# CDR3 and its neighbours in a nanobody against a VOC domain-containing protein

The target is a VOC domain-containing protein from Bacillales, and the binder is a nanobody. Residues in both are numbered sequentially along the chains shown.

Target sequence: MISKIGQIMVYVNDQDQAVKFWTEMVGFQVIAEENNGEMRWIEIAPTKEAETSIILHDKELVAKMSPGLHLGTPSLMFFTENFEALHSHLTSHNITVGEVVTMPSGRVFNFADYEENYFAVMEK

Starting nanobody: QVQLVESGGGLVQAGGSLRLSCAASGFTRKNPDIYWYRQAPGKEREWVAAIYSIGNGTEYADSVKGRFTISRDNAKNTVYLQMNSLKPEDTAVYYCYVLQSRQYWGQGTQVTVSA

A model of the two together, with the target as the first chain:
């Protein structure tokens, strides 16, 4: 039986800028980075103890190596205990941030990375 | 392209009924979770009802429980809000909303309940 979702692949045009975004704007950490000369693999997560991590892959290279693979950004909902702080931080750095909406499950907003991939955040 | 289009608003006397429609198109997942919100003049937008894609579960704000019913016609990609026993306090612009990484709002439909 599957015990957990371990890794989620996110394909980006610029891995360096993606790392800057996720670490400096969202507060993720780089857990591991590997380079075999052909592919660069960057693992990020909110903390080193997180059960699930994101792997940042180069979109163009993966398209060449795995033709037909769907490279679109998955629809992700992040949870935060620091909703106001995150929203203020993103806004003050001119990151694209959507309207704060109160849903039955809590407050949400979305934001965009430097490549206009969108992600949602829910207050927990 | 993603679109949400509300219809069915109008003027009705207290105690009356209206049925609102929200036609959804262009979403990656057919029959997304759909939320109804309303905004009265000078008030913040407030949640009214939701219908979920999984199991067609429904949820209602306390102020409308027992009076409003949300339903879905999957073949038409349309969600309905049946509003019964309407009160002047239900007067608002009603919006449908979808969140799938991006936020999508309809244009709104006016509901006016006269005493």
């Amino acid at each position: 039986m599957i015990s957990k979702i371990g890794q989620i692949m996110v394909y980006v045009n610029d891995q360096d800028q993606a790392v800057k975004f996720w670490t400096e704007m969202v507060g993720f950490q780089v857990i591991a980075e590997e380079n075999n000369g052909e592919m660069r693999w960057i693992e990020i997560a909110p903390t080193k103890e997180a059960e699930t991590s994101i792997i940042l892959h180069d979109k163009e290279l993966v398209a060449k190596m795995s033709p037909g693979l769907h490279l679109g950004t998955p629809s992700l909902m992040f949870f935060t205990e620091n909703f106001e702080a995150l929203h203020s931080h993103l806004t003050s750095h001119n990151i694209t941030v959507g309207e704060v909406v109160t849903m039955p499950s809590g407050r949400v907003f979305n934001f965009a990375d430097y490549e206009e991939n969108y992600f949602a955040v829910m207050e927990k | 392209q993603v679109q949400l289009v509300e219809s069915g608003g109008g003027l009705v006397q207290a105690g009356g009924s209206l049925r609102l429609s929200c036609a959804a198109s262009g979403f990656t997942r057919k029959n997304p979770d759909i939320y109804w919100y309303r905004q009265a003049p000078g008030k913040e937008r407030e949640w009214v009802a939701a219908i979920y894609s999984i199991g067609n579960g429904t949820e209602y704000a306390d102020s409308v429980k027992g009076r409003f019913t949300i339903s879905r016609d999957n073949a038409k990609n349309t969600v309905y809000l049946q509003m019964n026993s309407l009160k002047p306090e239900d007067t608002a612009v009603y919006y449908c909303y979808v969140l799938q990484s991006r936020q999508y709002w309809g244009q709104g439909t006016q509901v006016t309940v006269s005493a």

The structures are computed models, and every effect on binding described here comes from a computed interface score, not from an experiment.

## CDR3 along the target's Asn110 strand

The first variant combines four replacements: arginine 29 to glutamate, leucine 99 to phenylalanine, glutamine 100 to arginine and arginine 102 to tryptophan. In the starting design, Leu99 packs against target Met103, Val108 and Ala120, and Arg102 lies on target Tyr118. Gln100 only grazes target Ser75, and Arg29 has no steady contact. The variant ranks better and becomes the baseline. Phe99 now also reaches target Phe109 and Asn110, Trp102 spreads over Thr96, Val97, Gly98, Asn110, Phe111 and Tyr118, and the backbone of Arg100 hydrogen-bonds to Asn110. Broader aromatic packing probably helps, but the four replacements cannot be separated here.

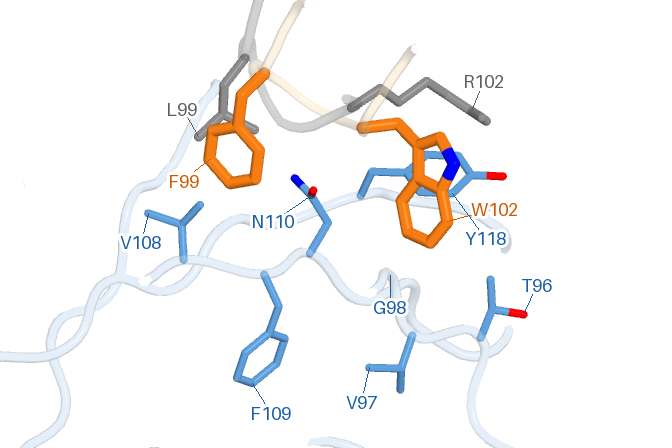
Close-up of leucine 99 to phenylalanine and arginine 102 to tryptophan, old side chains gray and new ones orange, with target Thr96, Val97, Gly98, Val108, Phe109, Asn110 and Tyr118 in blue. Throughout, dashed lines are the polar contacts of just the one model drawn; some don't hold up in repeat predictions, and the text doesn't count them.

The next variant makes one replacement, phenylalanine 99 to leucine. In the baseline, Phe99 packs on target Met103, Val108, Phe109, Asn110 and Ala120. Computed binding goes down, and the baseline stands. Leu99 keeps Met103 and Val108 but loses the other three, while small gains by Tyr97 and Ser101 do not make up the difference. The likely reason is that leucine lacks the flat aromatic surface that covers this mostly nonpolar patch.

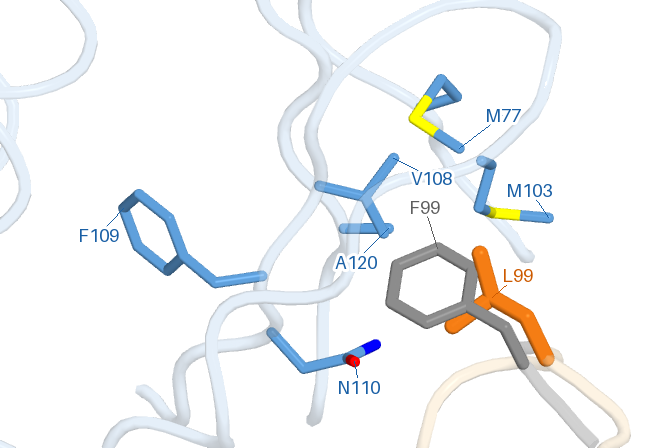
Close-up of phenylalanine 99 to leucine, with target Met77, Met103, Val108, Phe109, Asn110 and Ala120.

Leucine at 99 returns in a variant that also changes tyrosine 52 to leucine, tyrosine 97 to histidine and glutamine 103 to leucine. Tyr52 scarcely meets target Pro104, and Tyr97 packs on target Val101. The Gln103 side chain hydrogen-bonds to the backbone of target Glu99 and also to Asn110. The variant ranks far worse and is set aside. Its modelled pose is too uncertain for new contacts to be read. Leucine cannot form hydrogen bonds through its side chain as glutamine does, which may contribute, but the blame is shared among the replacements.

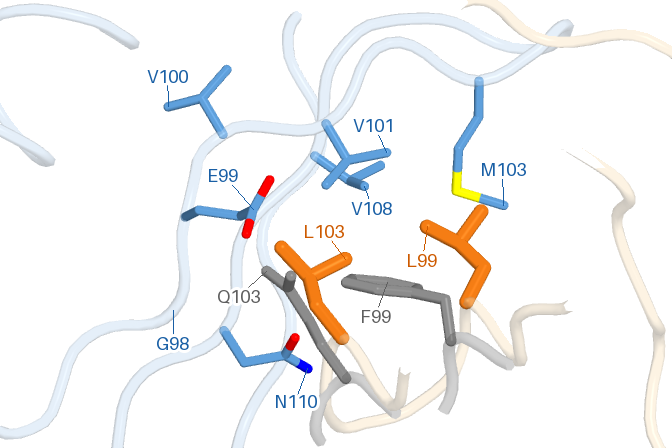
Phenylalanine 99 to leucine and glutamine 103 to leucine, laid onto the earlier design's pose, with target Gly98, Glu99, Val100, Val101, Met103, Val108 and Asn110.

Another variant changes four neighbouring CDR3 positions: tyrosine 97 to histidine, phenylalanine 99 to threonine, arginine 100 to threonine and serine 101 to isoleucine. The baseline has Tyr97 on target Val101 and Phe99 in its nonpolar patch, with the backbones of Arg100 and Ser101 both hydrogen-bonded to target Asn110. Predicted affinity falls steeply, so the baseline is unchanged. No reliable placement emerges for the new side chains. Threonine is smaller and more polar than phenylalanine, a plausible mismatch at 99, though its share of the loss is unknown.

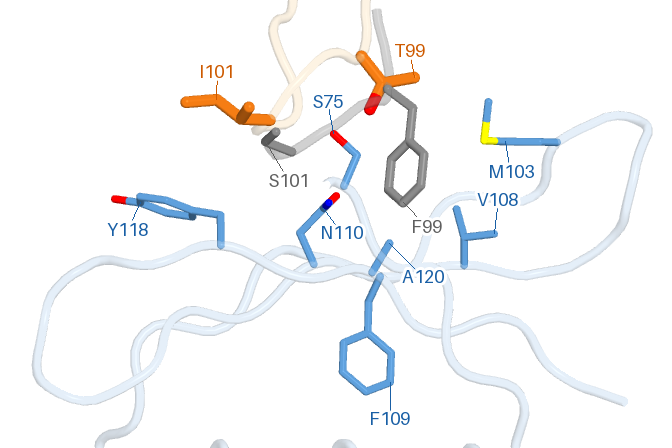
Close-up of phenylalanine 99 to threonine and serine 101 to isoleucine, with target Ser75, Met103, Val108, Phe109, Asn110, Tyr118 and Ala120.

## Position 97 and the rest of the loop

Here a single replacement, tyrosine 97 to tryptophan, is made where the old ring packs on target Val101. It is predicted to strengthen binding and is carried forward as the new baseline. Trp97 touches target Met103 and Val108 as well as Val101. Elsewhere, Ser101 regains Tyr118 and the framework residue Trp105 regains a hydrogen bond to Glu99, while Tyr35 gives up Pro104. A plausible reason is that tryptophan offers these nonpolar side chains a broad ring without tyrosine's hydroxyl.

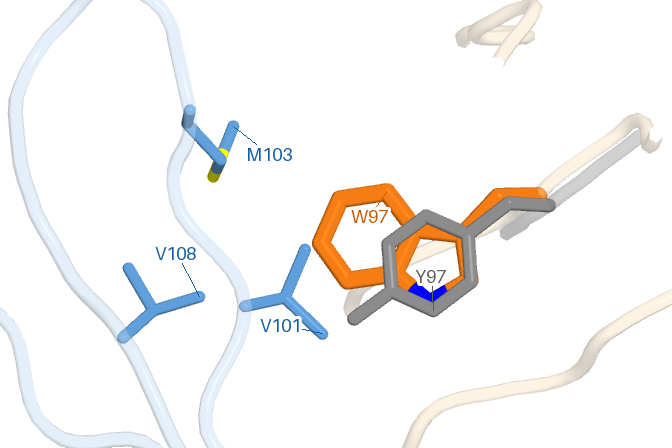
Close-up of tyrosine 97 to tryptophan, with target Val101, Met103 and Val108.

Four consecutive positions change next: phenylalanine 99 to isoleucine, arginine 100 to leucine, serine 101 to phenylalanine and tryptophan 102 to serine. Phe99 now also packs on target Met77, and the backbone of Arg100 bonds to Asn110. Ser101 hydrogen-bonds to target Ser75, makes a backbone hydrogen bond to Asn110 and packs on Tyr118. Trp102 covers the stretch from Thr96 to Gly98 along with Asn110, Phe111 and Tyr118. The variant ranks far worse, leaving the baseline in place. The model does not settle on a dependable pose. Two aromatic side chains are lost from established contacts, which may matter, but no single replacement can be blamed.

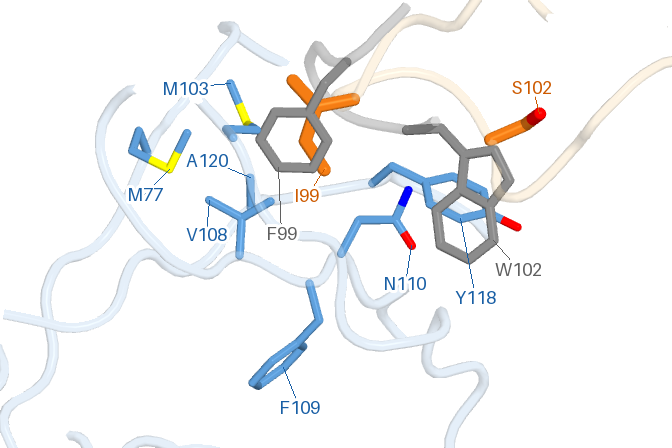
Close-up of phenylalanine 99 to isoleucine and tryptophan 102 to serine, with target Met77, Met103, Val108, Phe109, Asn110, Tyr118 and Ala120.

The following variant pairs aspartate 33 to serine with tryptophan 97 to tyrosine, phenylalanine 99 to leucine and tryptophan 102 to glycine. Asp33 has no steady target contact; the other three pack as just described. Computed binding goes down by a large margin, and the variant is dropped. Tyr97 holds Val101 and Met103, and Leu99 holds Met77, Met103 and Val108, but Gly102 only brushes Asn110. The hydrogen bonds from Arg100 and Gln103 to Asn110 also disappear. Glycine has no side chain to replace tryptophan's packing, a likely part of a loss that the replacements share.

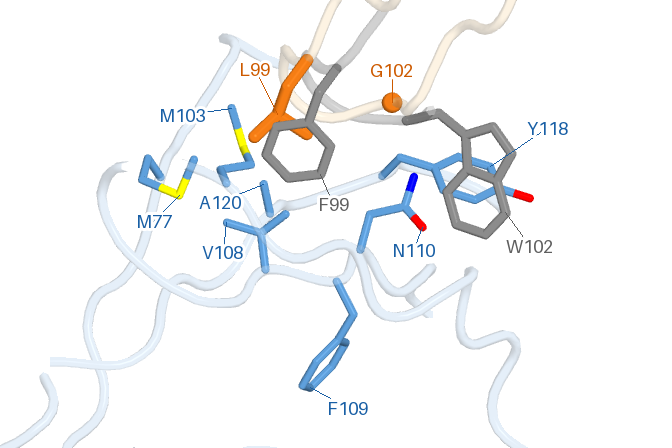
Close-up of phenylalanine 99 to leucine and tryptophan 102 to glycine, with target Met77, Met103, Val108, Phe109, Asn110, Tyr118 and Ala120.

A further variant joins tyrosine 35 to leucine, phenylalanine 99 to tyrosine, arginine 100 to isoleucine and glutamine 103 to tyrosine. Tyr35 packs on target Met103, Phe99 fills its patch, and the Arg100 backbone bonds to Asn110. The Gln103 side chain bonds to both the Glu99 backbone and Asn110. Binding is predicted to weaken greatly, and the baseline remains. With no confident model of the new interface, the contacts cannot explain the result. Tyrosine's added hydroxyl may suit the nonpolar patch at 99 poorly, but nothing isolates that effect.

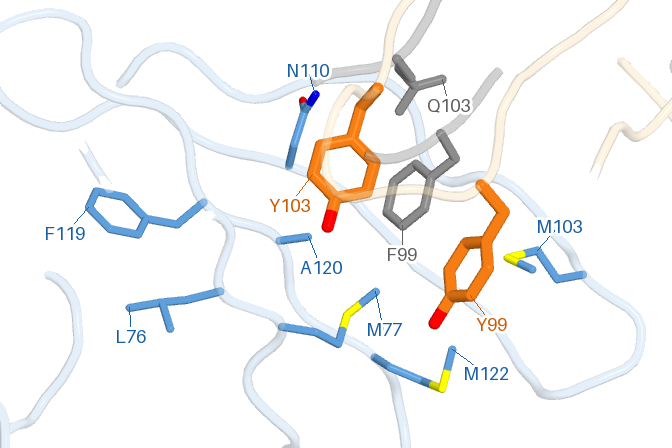
Close-up of phenylalanine 99 to tyrosine and glutamine 103 to tyrosine, with target Leu76, Met77, Met103, Asn110, Phe119, Ala120 and Met122.

## CDR1 and the turn at position 101

Isoleucine 34 to methionine is tested alone. Ile34, in CDR1, has no steady contact with the target. The variant ranks about level with the baseline, which is kept. Met34 makes no steady contact either, so one nonpolar side chain replaces another away from the interface, and little change is unsurprising.

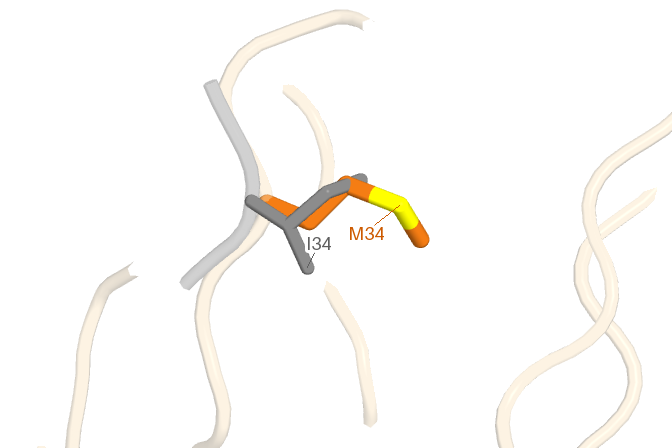
Close-up of isoleucine 34 to methionine, where no target residue is close enough to be drawn.

Next come lysine 30 to serine, tyrosine 35 to histidine, glycine 57 to serine and serine 101 to proline. Lys30 and Gly57 do not steadily touch the target, and Tyr35 packs on target Met103. Ser101 bonds to Ser75, makes a backbone hydrogen bond to Asn110 and packs on Tyr118. Predicted affinity rises, and this variant becomes the baseline. His35 hardly reaches Met103. Pro101 loses the bond to Ser75 but keeps its other two contacts, while Arg100 now hydrogen-bonds to Ser75 and the Phe99 backbone bonds to Asn110. Proline's restricted backbone may steady the loop, but the gain belongs to the set.

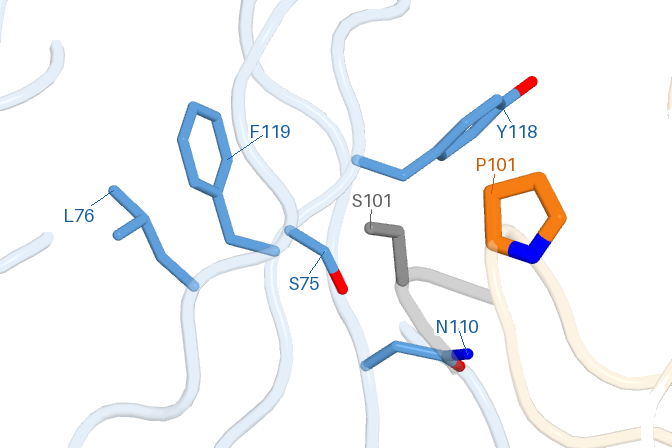
Close-up of serine 101 to proline, with target Ser75, Leu76, Asn110, Tyr118 and Phe119.

## Aromatic side chains of CDR3

Tryptophan 97 to phenylalanine revisits a ring that now packs on target Val101 and Met103. Computed binding is essentially unchanged, and the baseline is retained. Phe97 keeps only Val101, but His35 and Phe99 both gain Met103, and Glu59 gains Pro104. These gains may offset the smaller ring, and phenylalanine, like tryptophan, lacks tyrosine's hydroxyl.

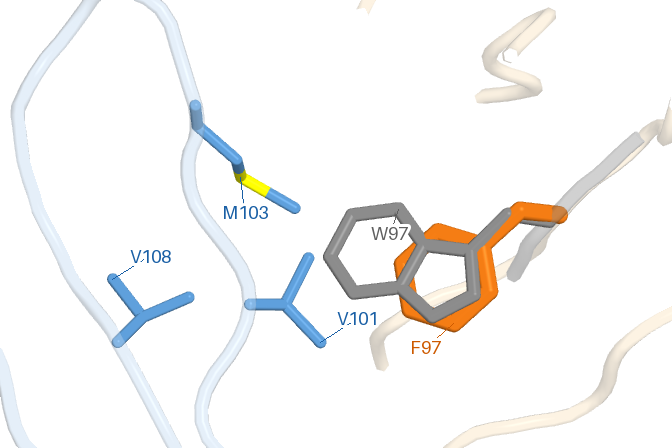
Close-up of tryptophan 97 to phenylalanine, with target Val101, Met103 and Val108.

At the other end of the loop, tryptophan 102 is changed to histidine. The tryptophan packs on target Thr96, Val97, Gly98, Asn110, Phe111 and Tyr118. The variant ranks worse, and the baseline stays. His102 packs on and hydrogen-bonds to Tyr118 but loses the other contacts, and Gln103 no longer touches Asn110. A smaller, more polar ring may be a poorer fit here, although lost contact alone need not be the cause.

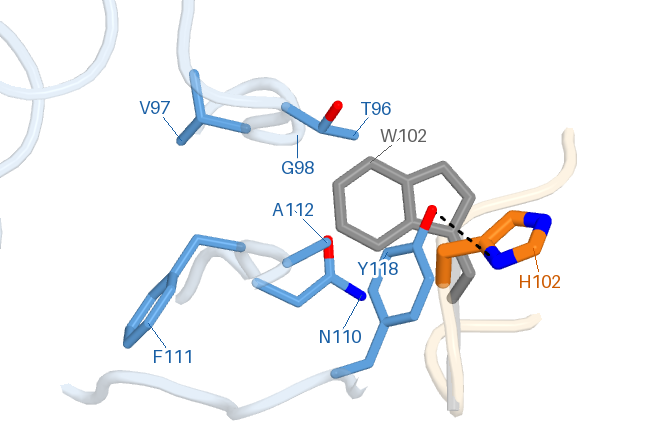
Close-up of tryptophan 102 to histidine, with target Thr96, Val97, Gly98, Asn110, Phe111, Ala112 and Tyr118.

Phenylalanine 99 to methionine is another lone replacement. Phe99 packs on target Val108, Phe109, Asn110 and Ala120, and its backbone bonds to Asn110. Binding is predicted to weaken, and the baseline is kept. Met99 retains the backbone bond and Val108 and adds Met77, but loses its packing on Phe109, Asn110 and Ala120. As with leucine, a nonpolar side chain without an aromatic ring seems to cover the patch less well.

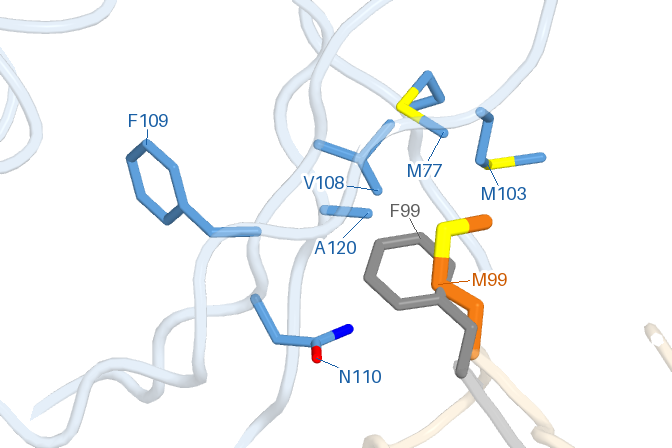
Close-up of phenylalanine 99 to methionine, with target Met77, Met103, Val108, Phe109, Asn110 and Ala120.

## The loop from 99 to 103

This variant changes phenylalanine 99 to glycine, arginine 100 to lysine, proline 101 to lysine and glutamine 103 to tyrosine. Arg100 bonds to target Ser75 and packs on Met77, and Pro101 makes a backbone bond to Asn110 and packs on Tyr118. Gln103 bonds to the Glu99 backbone and to Asn110, on which it also packs. The result ranks far worse and is not adopted. No trustworthy contacts can be assigned. Glycine removes the whole ring at 99, probably a cost, but the other changes are inseparable from it.

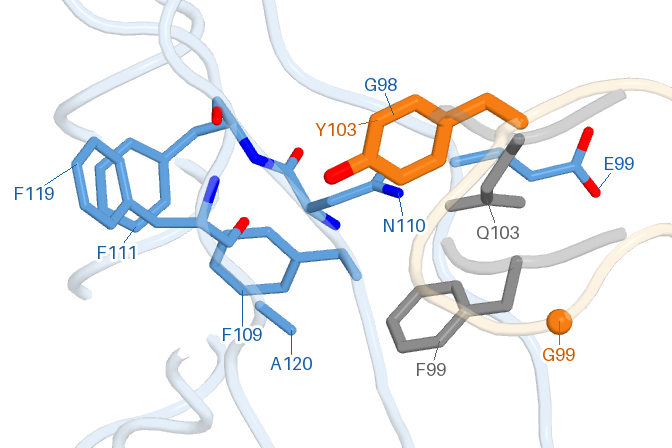
Glutamine 103 to tyrosine and phenylalanine 99 to glycine, laid onto the earlier design's pose, with target Gly98, Glu99, Phe109, Asn110, Phe111, Phe119 and Ala120.

Four starting residues come back together: histidine 35 to tyrosine, tryptophan 97 to tyrosine, phenylalanine 99 to leucine and proline 101 to serine. His35 hardly meets target Met103, and the other three pack as before. Predicted affinity falls sharply, and the baseline holds. Tyr35 packs on Met103 and Pro104, Tyr97 keeps both of its contacts, and Ser101 regains Ser75. Leu99, however, loses Phe109, Asn110 and Ala120, and Trp105 loses its bond to Glu99. The missing ring at 99 probably contributes, but does not account for the full drop by itself.

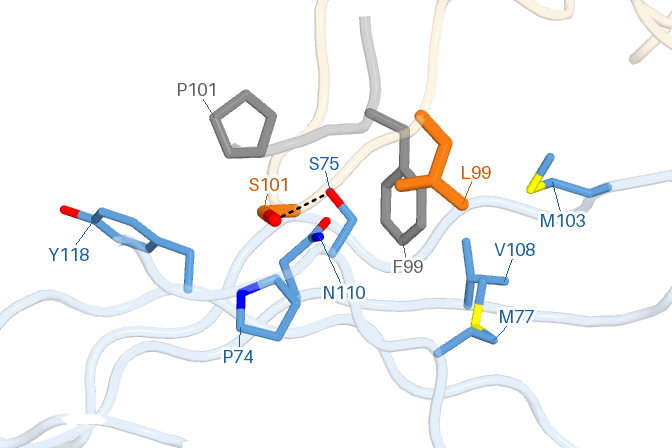
Close-up of phenylalanine 99 to leucine and proline 101 to serine, with target Pro74, Ser75, Met77, Met103, Val108, Asn110 and Tyr118.

Glutamine 103 to arginine is made alone. The Gln103 side chain hydrogen-bonds to the backbone of target Glu99 and to Asn110. The variant ranks far worse, so glutamine stays. The new pose is unresolved. Arginine is longer and positively charged, and may not fit where a neutral amide does, even with acidic Glu99 nearby.

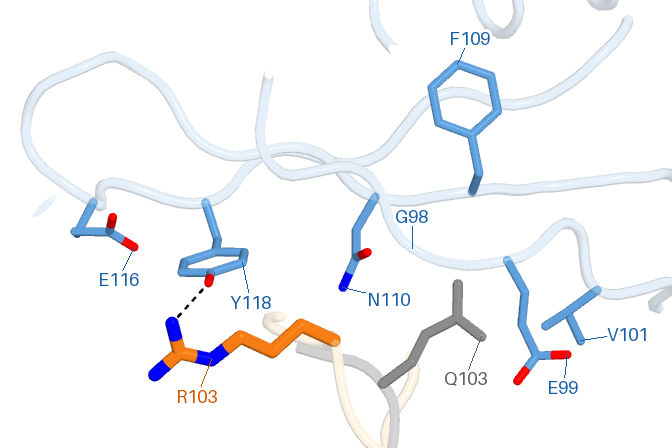
Close-up of glutamine 103 to arginine, with target Gly98, Glu99, Val101, Phe109, Asn110, Glu116 and Tyr118.

Another variant combines phenylalanine 99 to histidine, arginine 100 to glutamate, tryptophan 102 to leucine and glutamine 103 to glycine, all at positions whose contacts are described above. Computed binding goes down greatly, and the baseline is unchanged. His99 contacts only Asn110, and Glu100 and Gly103 make little contact. Leu102 keeps most of tryptophan's packing, missing only Phe111. Glycine cannot supply glutamine's side-chain hydrogen bonds, one likely cost among several.

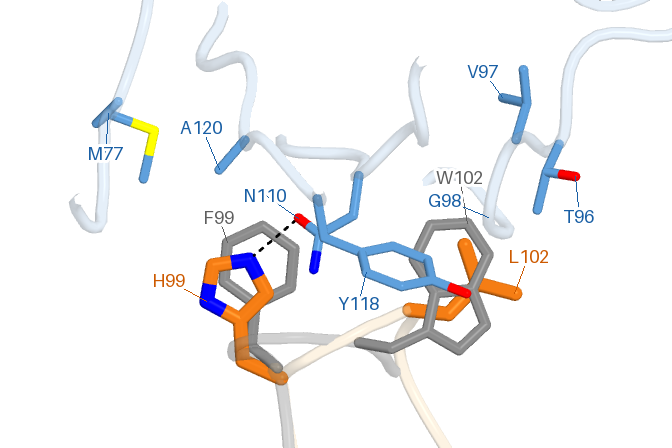
Close-up of tryptophan 102 to leucine and phenylalanine 99 to histidine, with target Met77, Thr96, Val97, Gly98, Asn110, Tyr118 and Ala120.

Tryptophan 102 to arginine restores the starting residue at a position where the ring spans target Thr96 to Gly98, Asn110, Phe111 and Tyr118. The variant ranks about the same, and the baseline is kept. Arg102 packs only on Tyr118, and Gln103 loses its packing on Asn110. The contacts do not explain why so little changes; evidently tryptophan's wide coverage is not essential to the prediction.

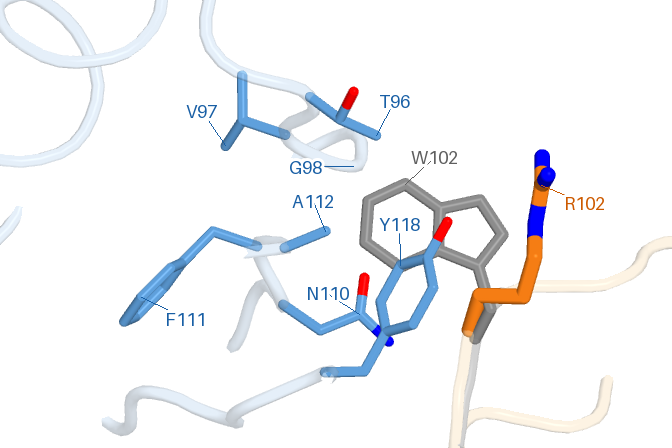
Close-up of tryptophan 102 to arginine, with target Thr96, Val97, Gly98, Asn110, Phe111, Ala112 and Tyr118.

## The final design

The overall best is the variant that brought in Ser30, His35, Ser57 and Pro101, on top of the earlier Glu29, Trp97, Phe99, Arg100 and Trp102. It ranks far better than the starting design, and its modelled interface is confident.

Final nanobody: QVQLVESGGGLVQAGGSLRLSCAASGFTESNPDIHWYRQAPGKEREWVAAIYSIGNSTEYADSVKGRFTISRDNAKNTVYLQMNSLKPEDTAVYYCWVFRPWQYWGQGTQVTVSA

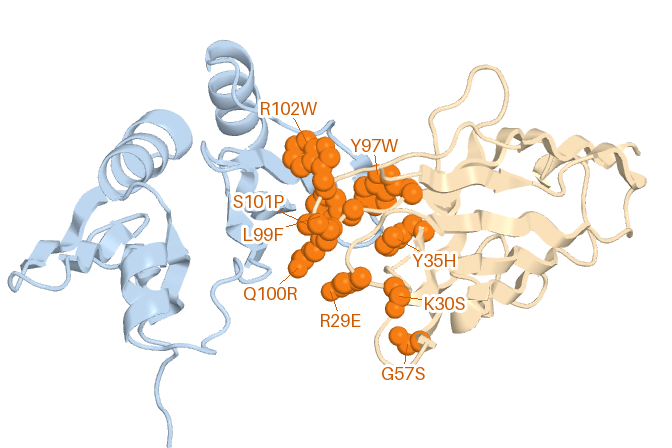
The whole final complex, with the target pale blue, the binder pale orange, and the side chains that differ from the start shown as orange spheres.

## What this target wants from a binder

The predictions favor a CDR3 that lays aromatic side chains on the target's nonpolar strands and hydrogen-bonds at their polar edge. Position 99 gives the clearest lesson: phenylalanine suits the patch around Val108, Phe109 and Ala120, while leucine and methionine each rank worse alone. Position 97, facing Val101 and Met103, favors tryptophan over tyrosine, with phenylalanine about equal to tryptophan.

Position 103 favors glutamine, whose side chain bonds to Glu99's backbone and to Asn110. Arginine there is predicted to be very costly; leucine, tyrosine and glycine appear only in losing combinations. At 102, tryptophan and arginine are nearly equal and histidine is worse, so contact area is a poor guide.

Arginine at 100, near Ser75 and Met77, and proline at 101, against Asn110 and Tyr118, belong to favored combinations, but neither is proven alone. The same doubt covers histidine 35. The framework residues Tyr37, Arg45, Trp47 and Trp105 were never varied; their contacts, including Arg45's salt bridge with Glu99, make keeping them the cautious choice. Above all, the predictions advise against replacing the ring at 99 or the glutamine at 103, and against changing several CDR3 contact residues at once.